The target was a bacterial DUF4258 domain-containing protein.

Target sequence: MKFSKHAKDKLNLYGTTEEVLQEALRKPLYICRDYEKFSTVYIVELEGKIFSVVVKDNTIITIYRTDLNRLNSRIKSGRWNCWSCN

Starting antibody Fv, numbered sequentially along each chain: VH: QVQLVQSGAEVKKPGASVKVSCKASGYTFTRYLINWVRQATGQGLEWMGGMNPYSGSTGYAQKFQGRVTMTTNTAISTAYMELSSLRSEDTAVYYCVREIPVSSGVSLDFRFDPWGQGTLVTVSS VL: QSVLTQPPSASGTPGQRVTISCSGSSSNIRRSAVSWYQQLPGTAPKLLIYSNNKRPSGVPDRFSGSKSGTSASLAIGGLQSEDEADYYCAAAVFRGTIYNVFGGGTRLTVL

Modelled complex:
Amino acid sequence: MKFSKHAKDKLNLYGTTEEVLQEALRKPLYICRDYEKFSTVYIVELEGKIFSVVVKDNTIITIYRTDLNRLNSRIKSGRWNCWSCN
Amino acid sequence: QVQLVQSGAEVKKPGASVKVSCKASGYTFTRYLINWVRQATGQGLEWMGGMNPYSGSTGYAQKFQGRVTMTTNTAISTAYMELSSLRSEDTAVYYCVREIPVSSGVSLDFRFDPWGQGTLVTVSS
Amino acid sequence: QSVLTQPPSASGTPGQRVTISCSGSSSNIRRSAVSWYQQLPGTAPKLLIYSNNKRPSGVPDRFSGSKSGTSASLAIGGLQSEDEADYYCAAAVFRGTIYNVFGGGTRLTVL
């Protein structure tokens, strides 16, 4: 999976690498569809922190910090439909 | 009464493009998704892609990336699907379908209801 | 070939119970609820079952759905001649991104 320039800048911001993130994507907490952006969102944990990883057309386009409350809000509003990877 | 009414049958030559319209009525057009599904004669259903009429965002099946464009005119509650560089294997009935969003955190899901009546597109020399 | 596998045909006599299978994998049916669509000859598909086992208004209760692991099943009890149609399962598939997929379809003949 490719990383956009913006996603690479976000990796640097969060002090991580493509390799570390790609390994985290193999064991996501959730996999969601975003009905508003028509994209796939991986919810992953890195070192006790929760991140959203946004994917479209096999490209990671952005990465941002999140939490389970914000995840649940996206689901409850109907914007996201998610599978829990427990 | 929720309804999707599609434009009439089309006959096209290889290399041309086709644009099929789908007019929605009986519901708030921007609150639901529109998807497109095609079916070649005697064959199964093939999902082509979908869009959110509110945001304008689209998602296409990989097979159609680069050849399909899905758009809307929300003022007239109408969705469009344009397929370019047509080949004979693109001969099919093309359906528009409403997708009802699912607010679940346990499993992925989708629900298609209703379907348009279908538009036959024939690609021949 | 479809990611969701259905038998190409099924048959039964009026009054019988018929089941139609839909087999997938951990990347689709396990992660996704299943919906079923009925297509009568010469018509558009119609939603028959959603969210594995729920019926929309107007669908008779002799139609039922179930899901277990990587397999789903549509059952039609009290088979009637008007049930002669093509039946499609559908699910979301995850392969780097999420796609919608239909099974290959099952043609049901009422003998």
């Amino acid at each position: 999976m490719k990383f956009s320039k913006h996603a690479k800048d976000k990796l640097n911001l969060y002090g991580t690498t493509e390799e570390v993130l790609q390994e985290a994507l193999r064991k996501p907490l959730y996999i969601c569809r975003d009905y508003e952006k028509f994209s796939t969102v991986y919810i992953v944990e890195l070192e006790g922190k929760i991140f959203s990883v946004v994917v479209k057309d096999n490209t990671i386009i952005t990465i941002y910090r999140t939490d389970l409350n914000r995840l649940n809000s996206r689901i409850k509003s109907g914007r996201w439909n998610c599978w829990s990877c427990n | 009464q929720v309804q999707l009414v599609q434009s009439g049958a089309e006959v096209k030559k290889p290399g041309a493009s086709v644009k099929v319209s789908c007019k929605a009525s009986g519901y708030t057009f921007t609150r639901y998704l529109i998807n497109w599904v095609r079916q070649a004669t005697g064959q199964g259903l093939e999902w082509m892609g979908g869009m959110n009429p509110y945001s304008g965002s689209t998602g296409y099946a990989q097979k159609f990336q680069g050849r399909v464009t899905m758009t809307t005119n929300t003022a007239i509650s109408t969705a469009y699907m344009e397929l370019s560089s047509l080949r004979s294997e693109d001969t099919a009935v093309y359906y528009c379908v409403r997708e009802i969003p699912v607010s679940s955190g346990v499993s992925l899901d989708f629900r298609f209801d209703p379907w348009g009546q279908g538009t036959l597109v024939t690609v021949s020399s | 070939q479809s990611v969701l596998t259905q038998p190409p045909s099924a048959s039964g006599t009026p009054g019988q119970r018929v089941t139609i299978s839909c087999s997938g994998s951990s990347s689709n049916i396990r992660r996704s609820a299943v919906s079923w669509y009925q297509q009568l000859p010469g018509t558009a598909p119609k939603l028959l079952i959603y969210s594995n086992n729920k019926r929309p208004s107007g669908v008779p209760d002799r139609f039922s759905g179930s899901k277990s692991g990587t397999s789903a099943s549509l059952a039609i009890g009290g088979l009637q001649s008007e049930d002669e149609a093509d039946y499609y399962c559908a699910a979301a598939v995850f392969r780097g991104t999420i796609y919608n997929v239909f099974g290959g379809g099952t043609r049901l003949t009422v003998l």

Every structure described here, and every gain or loss in binding, was a computational estimate rather than a measurement.

With VL A92W, the antibody was predicted to grip the target less well. The alanine in CDR-L3 had only grazed target R33, whereas tryptophan packed against it. However, VL N100 lost its hydrogen bond to R33, and packing against target W83 and Y42 thinned, suggesting that the large ring disturbed its neighbours. The starting design remained the parent sequence, the best so far and the basis for the next variant.

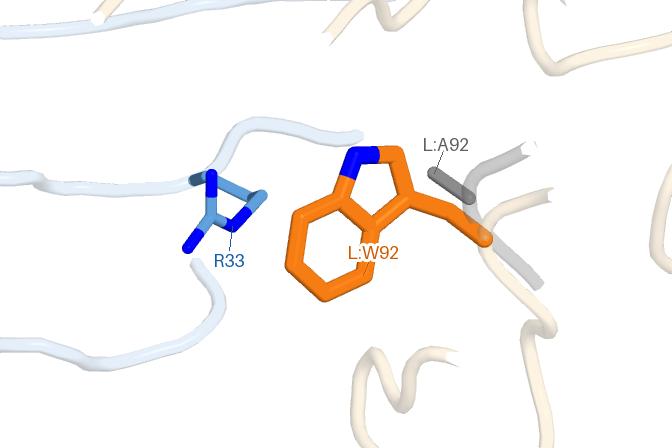
VL A92W is shown with the old side chain in gray, the new one in orange and target R33 in blue. These views use one predicted model apiece and draw its polar contacts as dashes; the text goes by what most predictions agree on, which may be fewer bonds.

When VH F110Y was tried, the parent sequence came out as the better predicted binder. This CDR-H3 ring traded a faint contact with target R33 for an equally faint one with Y35. The loop gained hydrogen bonds to target I75 and N81 and lost another to N81, so the contacts offered no clear explanation.

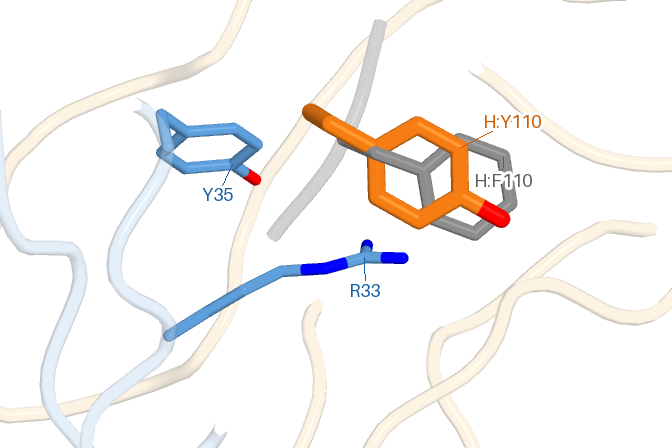
VH F110Y is shown with target R33 and Y35.

Taking on VH G50F and VL R31K together led to a large predicted loss of binding. The CDR-H2 glycine had sat just within reach of target F38, and the CDR-L1 arginine had rested against target W83. The variant could not be placed reliably on the target. Phenylalanine may have needed more room than the glycine site offered, but the two replacements could not be judged separately.

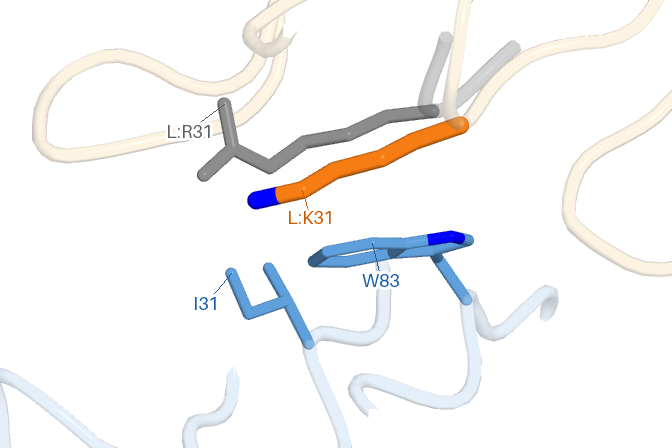
VL R31K is shown near target I31 and W83, with the variant laid onto the earlier design's pose.

VH T58Y with VH S103I weakened predicted binding. Position 58 in CDR-H2 kept its backbone hydrogen bond to target K56. In CDR-H3, isoleucine packed against target Y35, G78 and N81, where serine had only skirted I75 and G78. That extra packing may have come at a price, since VH S104 lost its backbone pairing with target C82 and VH D109 its hydrogen bond to N81.

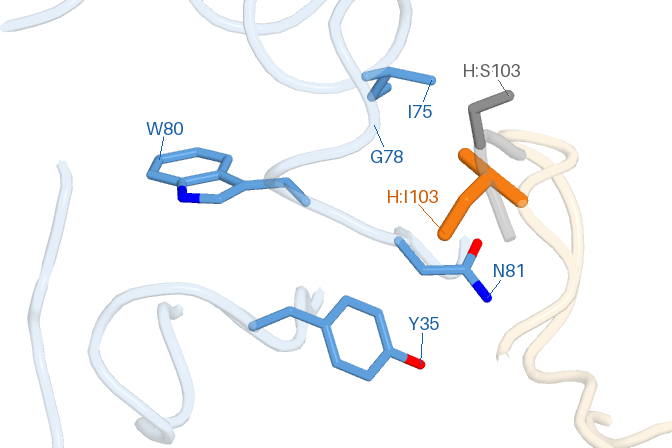
VH S103I is shown with target Y35, I75, G78, W80 and N81.

With VH S57D and VH V106S, the antibody was expected to grip the target better, and this variant became the parent sequence. Aspartate in CDR-H2 gave up serine's hydrogen bond to the target E36 backbone but still lay against K37, whose positive charge plausibly suited it. Position 106 kept its backbone pairing with target C82, and VH S103 gained a hydrogen bond to the I75 backbone. Either replacement could have driven the gain.

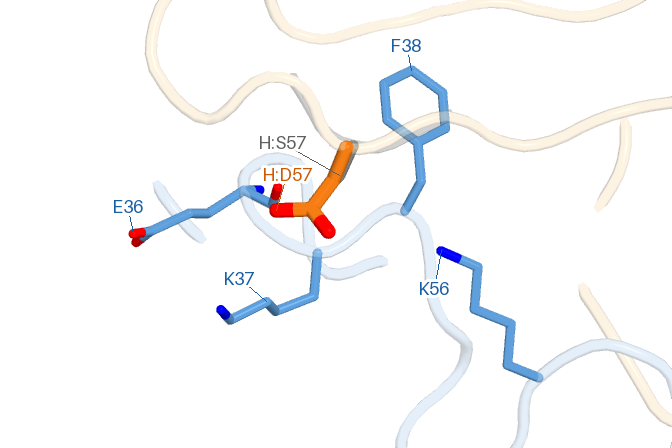
VH S57D is shown with target E36, K37, F38 and K56.

Once VH S55Y and VH G105N were added, the variant fell behind the parent sequence in predicted binding. The CDR-H2 serine had hydrogen-bonded to the backbone of target E36, while tyrosine bonded to its side chain and packed against it. Asparagine in CDR-H3 kept glycine's backbone pairing with target S84 and reached I75, and VH D57 formed a salt bridge with K37. These mostly added contacts left the decline unexplained.

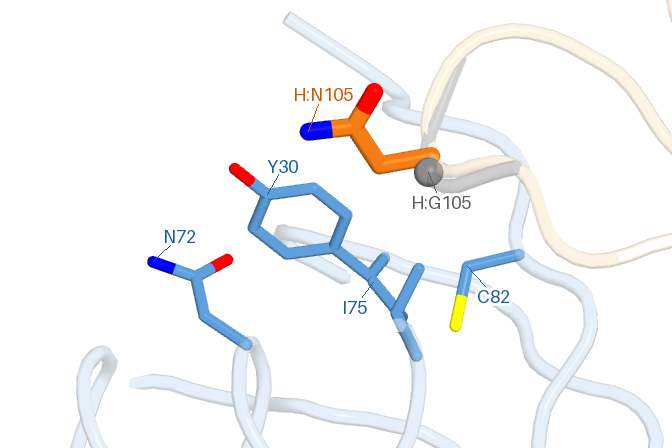
VH G105N is shown with target Y30, N72, I75 and C82.

Introducing VH G59S and VH G105P brought a steep drop in computed binding. Serine in CDR-H2 packed against target F38, which glycine had hardly reached. Proline only brushed target I75 and C82, the pairing with S84 disappeared, and VH S106 lost its pairing with C82. Proline has no backbone NH and restricts how a loop bends, which may have pulled CDR-H3 away from this target strand, though it was not tested alone.

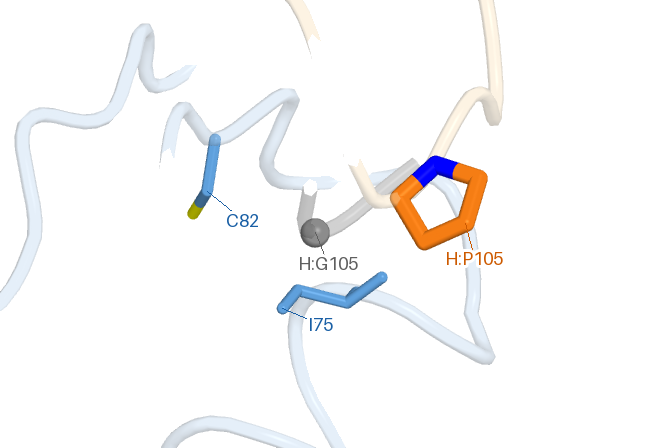
VH G105P is shown with target I75 and C82.

VL N100K sharply weakened predicted binding. The CDR-L3 asparagine had hydrogen-bonded to target R33, and with lysine no dependable model of the complex emerged. A longer, positively charged side chain beside an arginine was a likely source of crowding and repulsion.

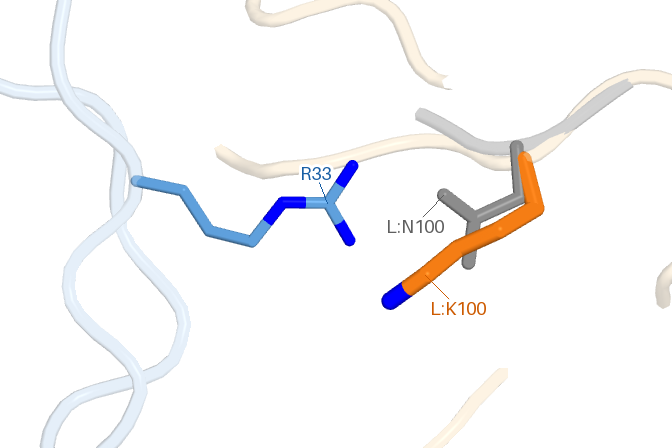
VL N100K is shown near target R33, with the variant laid onto the earlier design's pose.

With VH G105R and VH S106N, the modelled grip on the target was weaker. Both positions kept their backbone pairing, with target S84 and C82 respectively. Arginine also packed against target Y30 and I75 and hydrogen-bonded to N72, while VH S104 lost its hydrogen bond to N81. Placing a charge against largely nonpolar side chains may have been costly, but the asparagine could also have been responsible.

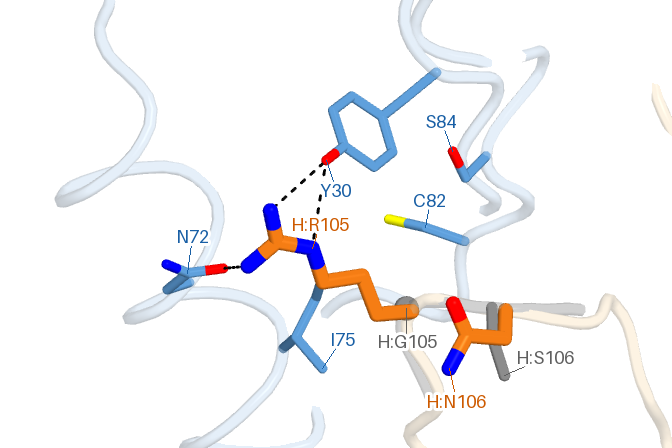
VH G105R and VH S106N are shown with target Y30, N72, I75, C82 and S84.

When VH S106Y and VH D109A went in, the parent sequence was by far the better predicted binder. Tyrosine packed against target Y30, I75 and C82 but lost serine's backbone pairing with C82, and the backbone hydrogen bond from position 109 moved from target N81 to Y35. VH V102 also lost its bond to Y35, and VH S104 its bonds to N81 and C82. The new packing apparently could not make up for this disrupted network.

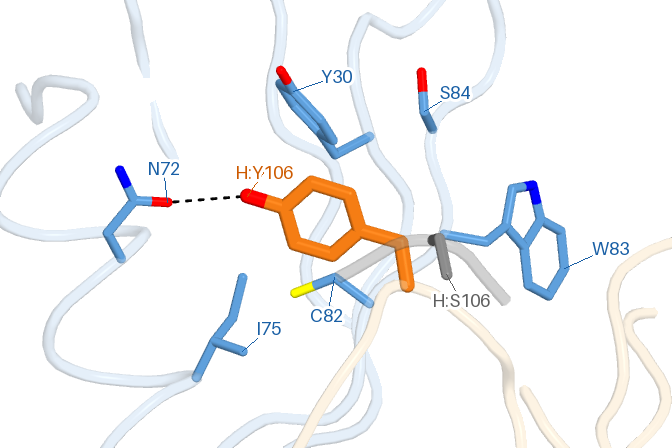
VH S106Y is shown with target Y30, N72, I75, C82, W83 and S84.

Taking on VH S103V and VL G96E resulted in a large loss of predicted binding. Valine lacked the hydroxyl that had bonded to the target I75 backbone, and made only glancing contacts. Glutamate in CDR-L3 kept glycine's backbone hydrogen bond to target Y42 and added packing against M1 and N58. VH V102 switched its bond from target Y35 to N81, and VH S104 again let go of N81 and C82, hinting that the trouble lay in CDR-H3.

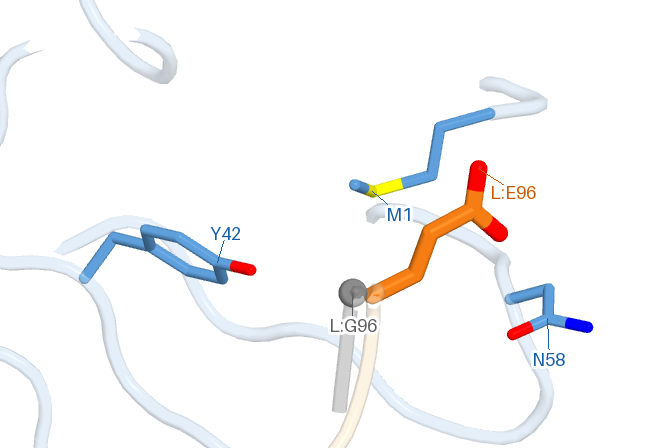
VL G96E is shown with target M1, Y42 and N58.

VH D57I with VL N100Q reduced predicted binding. Isoleucine still lay against target K37 but offered it no opposite charge. Glutamine, one carbon longer than asparagine, lost the hydrogen bond to target R33 and scarcely met it. Either change could have mattered, since each removed a polar partner from a basic target residue.

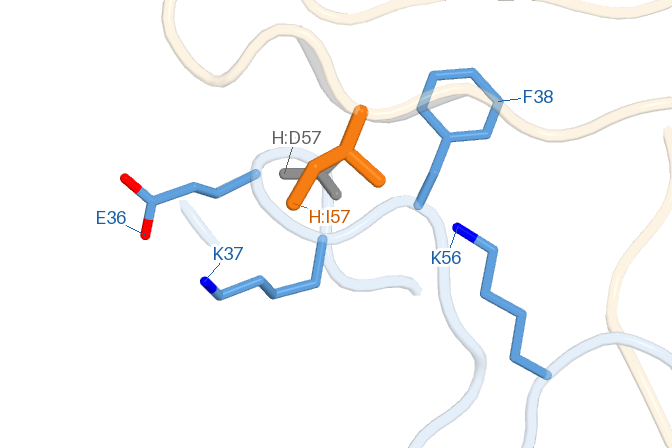
VH D57I is shown with target E36, K37, F38 and K56.

With VH T58V and VH E99M, the antibody was predicted to hold the target far less well. Threonine had bonded to target K56 through its backbone, and the CDR-H3 glutamate had formed a salt bridge with target R33. No trustworthy binding arrangement was found for the variant. Valine could in principle make the same backbone bond, so the missing negative charge was the likelier cause, though this was not isolated.

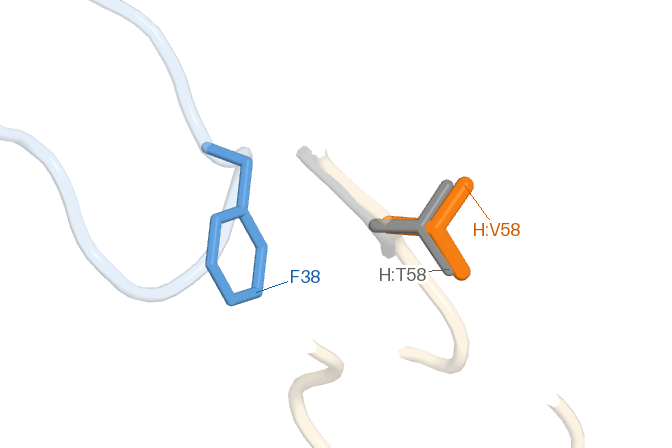
VH T58V is shown with target F38.

When VH S107P was made, the variant trailed the parent sequence badly in computed binding. Proline kept serine's backbone hydrogen bond to target N81 but lost the pairing with C82, as might be expected without a backbone NH. New contacts from VH D109 to target Y35 and from VL F94 to target W83 apparently did not compensate.

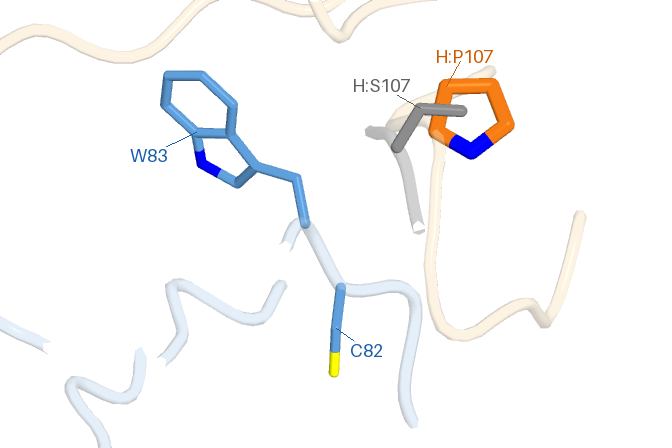
VH S107P is shown with target C82 and W83.

Combining VH S107P with VL R31I improved predicted binding, and both were carried into the new parent sequence. Proline again kept the bond to target N81 and lost the one to C82, but now packed against W83, as did the isoleucine that replaced arginine. The gain came even though VH S104 and S106 lost their pairing with C82 and VH S103 its bond to I75. Since proline alone had fared so poorly, VL R31I made the difference in this setting, perhaps by completing a nonpolar surface around the tryptophan.

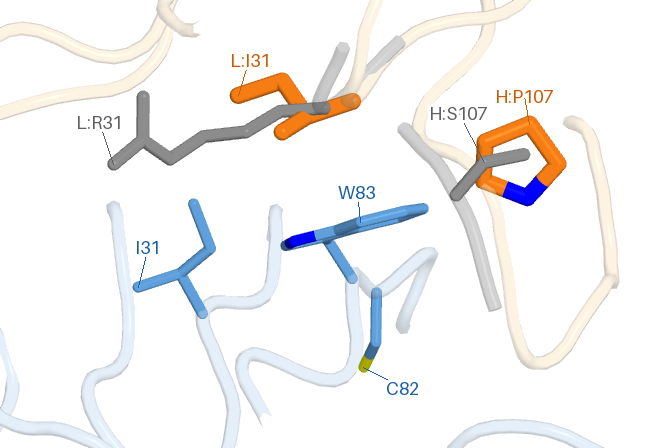
VH S107P and VL R31I are shown with target I31, C82 and W83.

VH G105I strengthened predicted binding and was kept. In this parent sequence, glycine only skimmed target I75, C82 and W83, whereas isoleucine packed against Y30, L71 and I75, a nonpolar patch well suited to a branched hydrocarbon. VH S103 regained its bond to I75, and VH V102 added one to N81. These gains seemed to outweigh the loss of VH L33's packing against target F38 and of VL N100's hydrogen bond to R33.

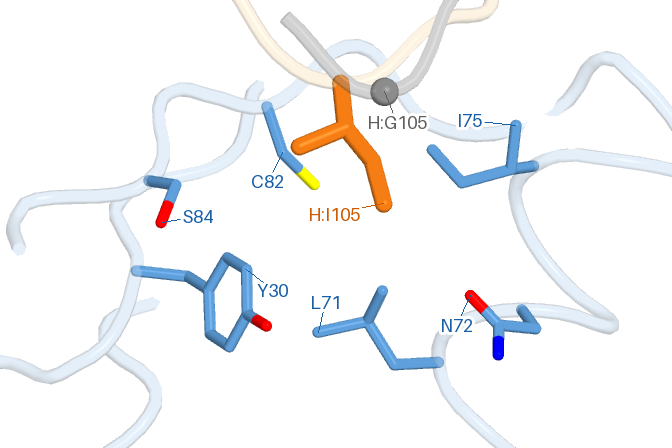
VH G105I is shown with target Y30, L71, N72, I75, C82 and S84.

The best design overall carried VH S57D, G105I, V106S and S107P together with VL R31I. It was predicted to bind far better than the starting antibody, with a confidently modelled interface.

Final sequence: VH: QVQLVQSGAEVKKPGASVKVSCKASGYTFTRYLINWVRQATGQGLEWMGGMNPYSGDTGYAQKFQGRVTMTTNTAISTAYMELSSLRSEDTAVYYCVREIPVSSISPLDFRFDPWGQGTLVTVSS VL: QSVLTQPPSASGTPGQRVTISCSGSSSNIRISAVSWYQQLPGTAPKLLIYSNNKRPSGVPDRFSGSKSGTSASLAIGGLQSEDEADYYCAAAVFRGTIYNVFGGGTRLTVL

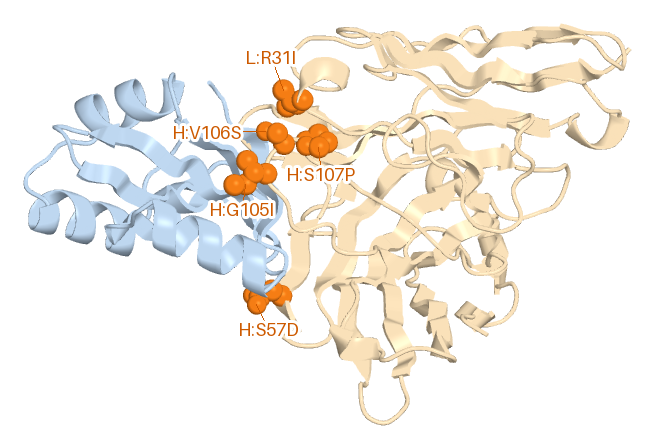
The final complex is shown with the target in pale blue, the antibody in pale orange and the side chains that differ from the start as orange spheres.

Overall, the predictions favored a CDR-H3 that hydrogen-bonded through its backbone to target N81 and C82, with small serines at VH 103, 104 and 106. Nonpolar side chains did well on two patches: isoleucine at VH 105 against target Y30, L71 and I75, and isoleucine at VL 31 with proline at VH 107 against W83, alongside VH L108. VL F94 and I98 covered the target surface around I31, T40 and Y42, while VH L33 and P101 lay against Y35.

The favored polar contacts were glutamate at VH 99 for target R33, aspartate at VH 57 beside K37, and hydrogen bonds from VH N52, S55 and T58 to Y35, E36 and K56. Near R33, the predictions argued against lysine at VL 100, tryptophan at VL 92 and tyrosine at VH 110. They also disfavored proline at VH 107 without isoleucine at VL 31 and, less certainly because the replacements came in pairs, larger side chains at VH 103 or 106 and proline or polar residues at VH 105.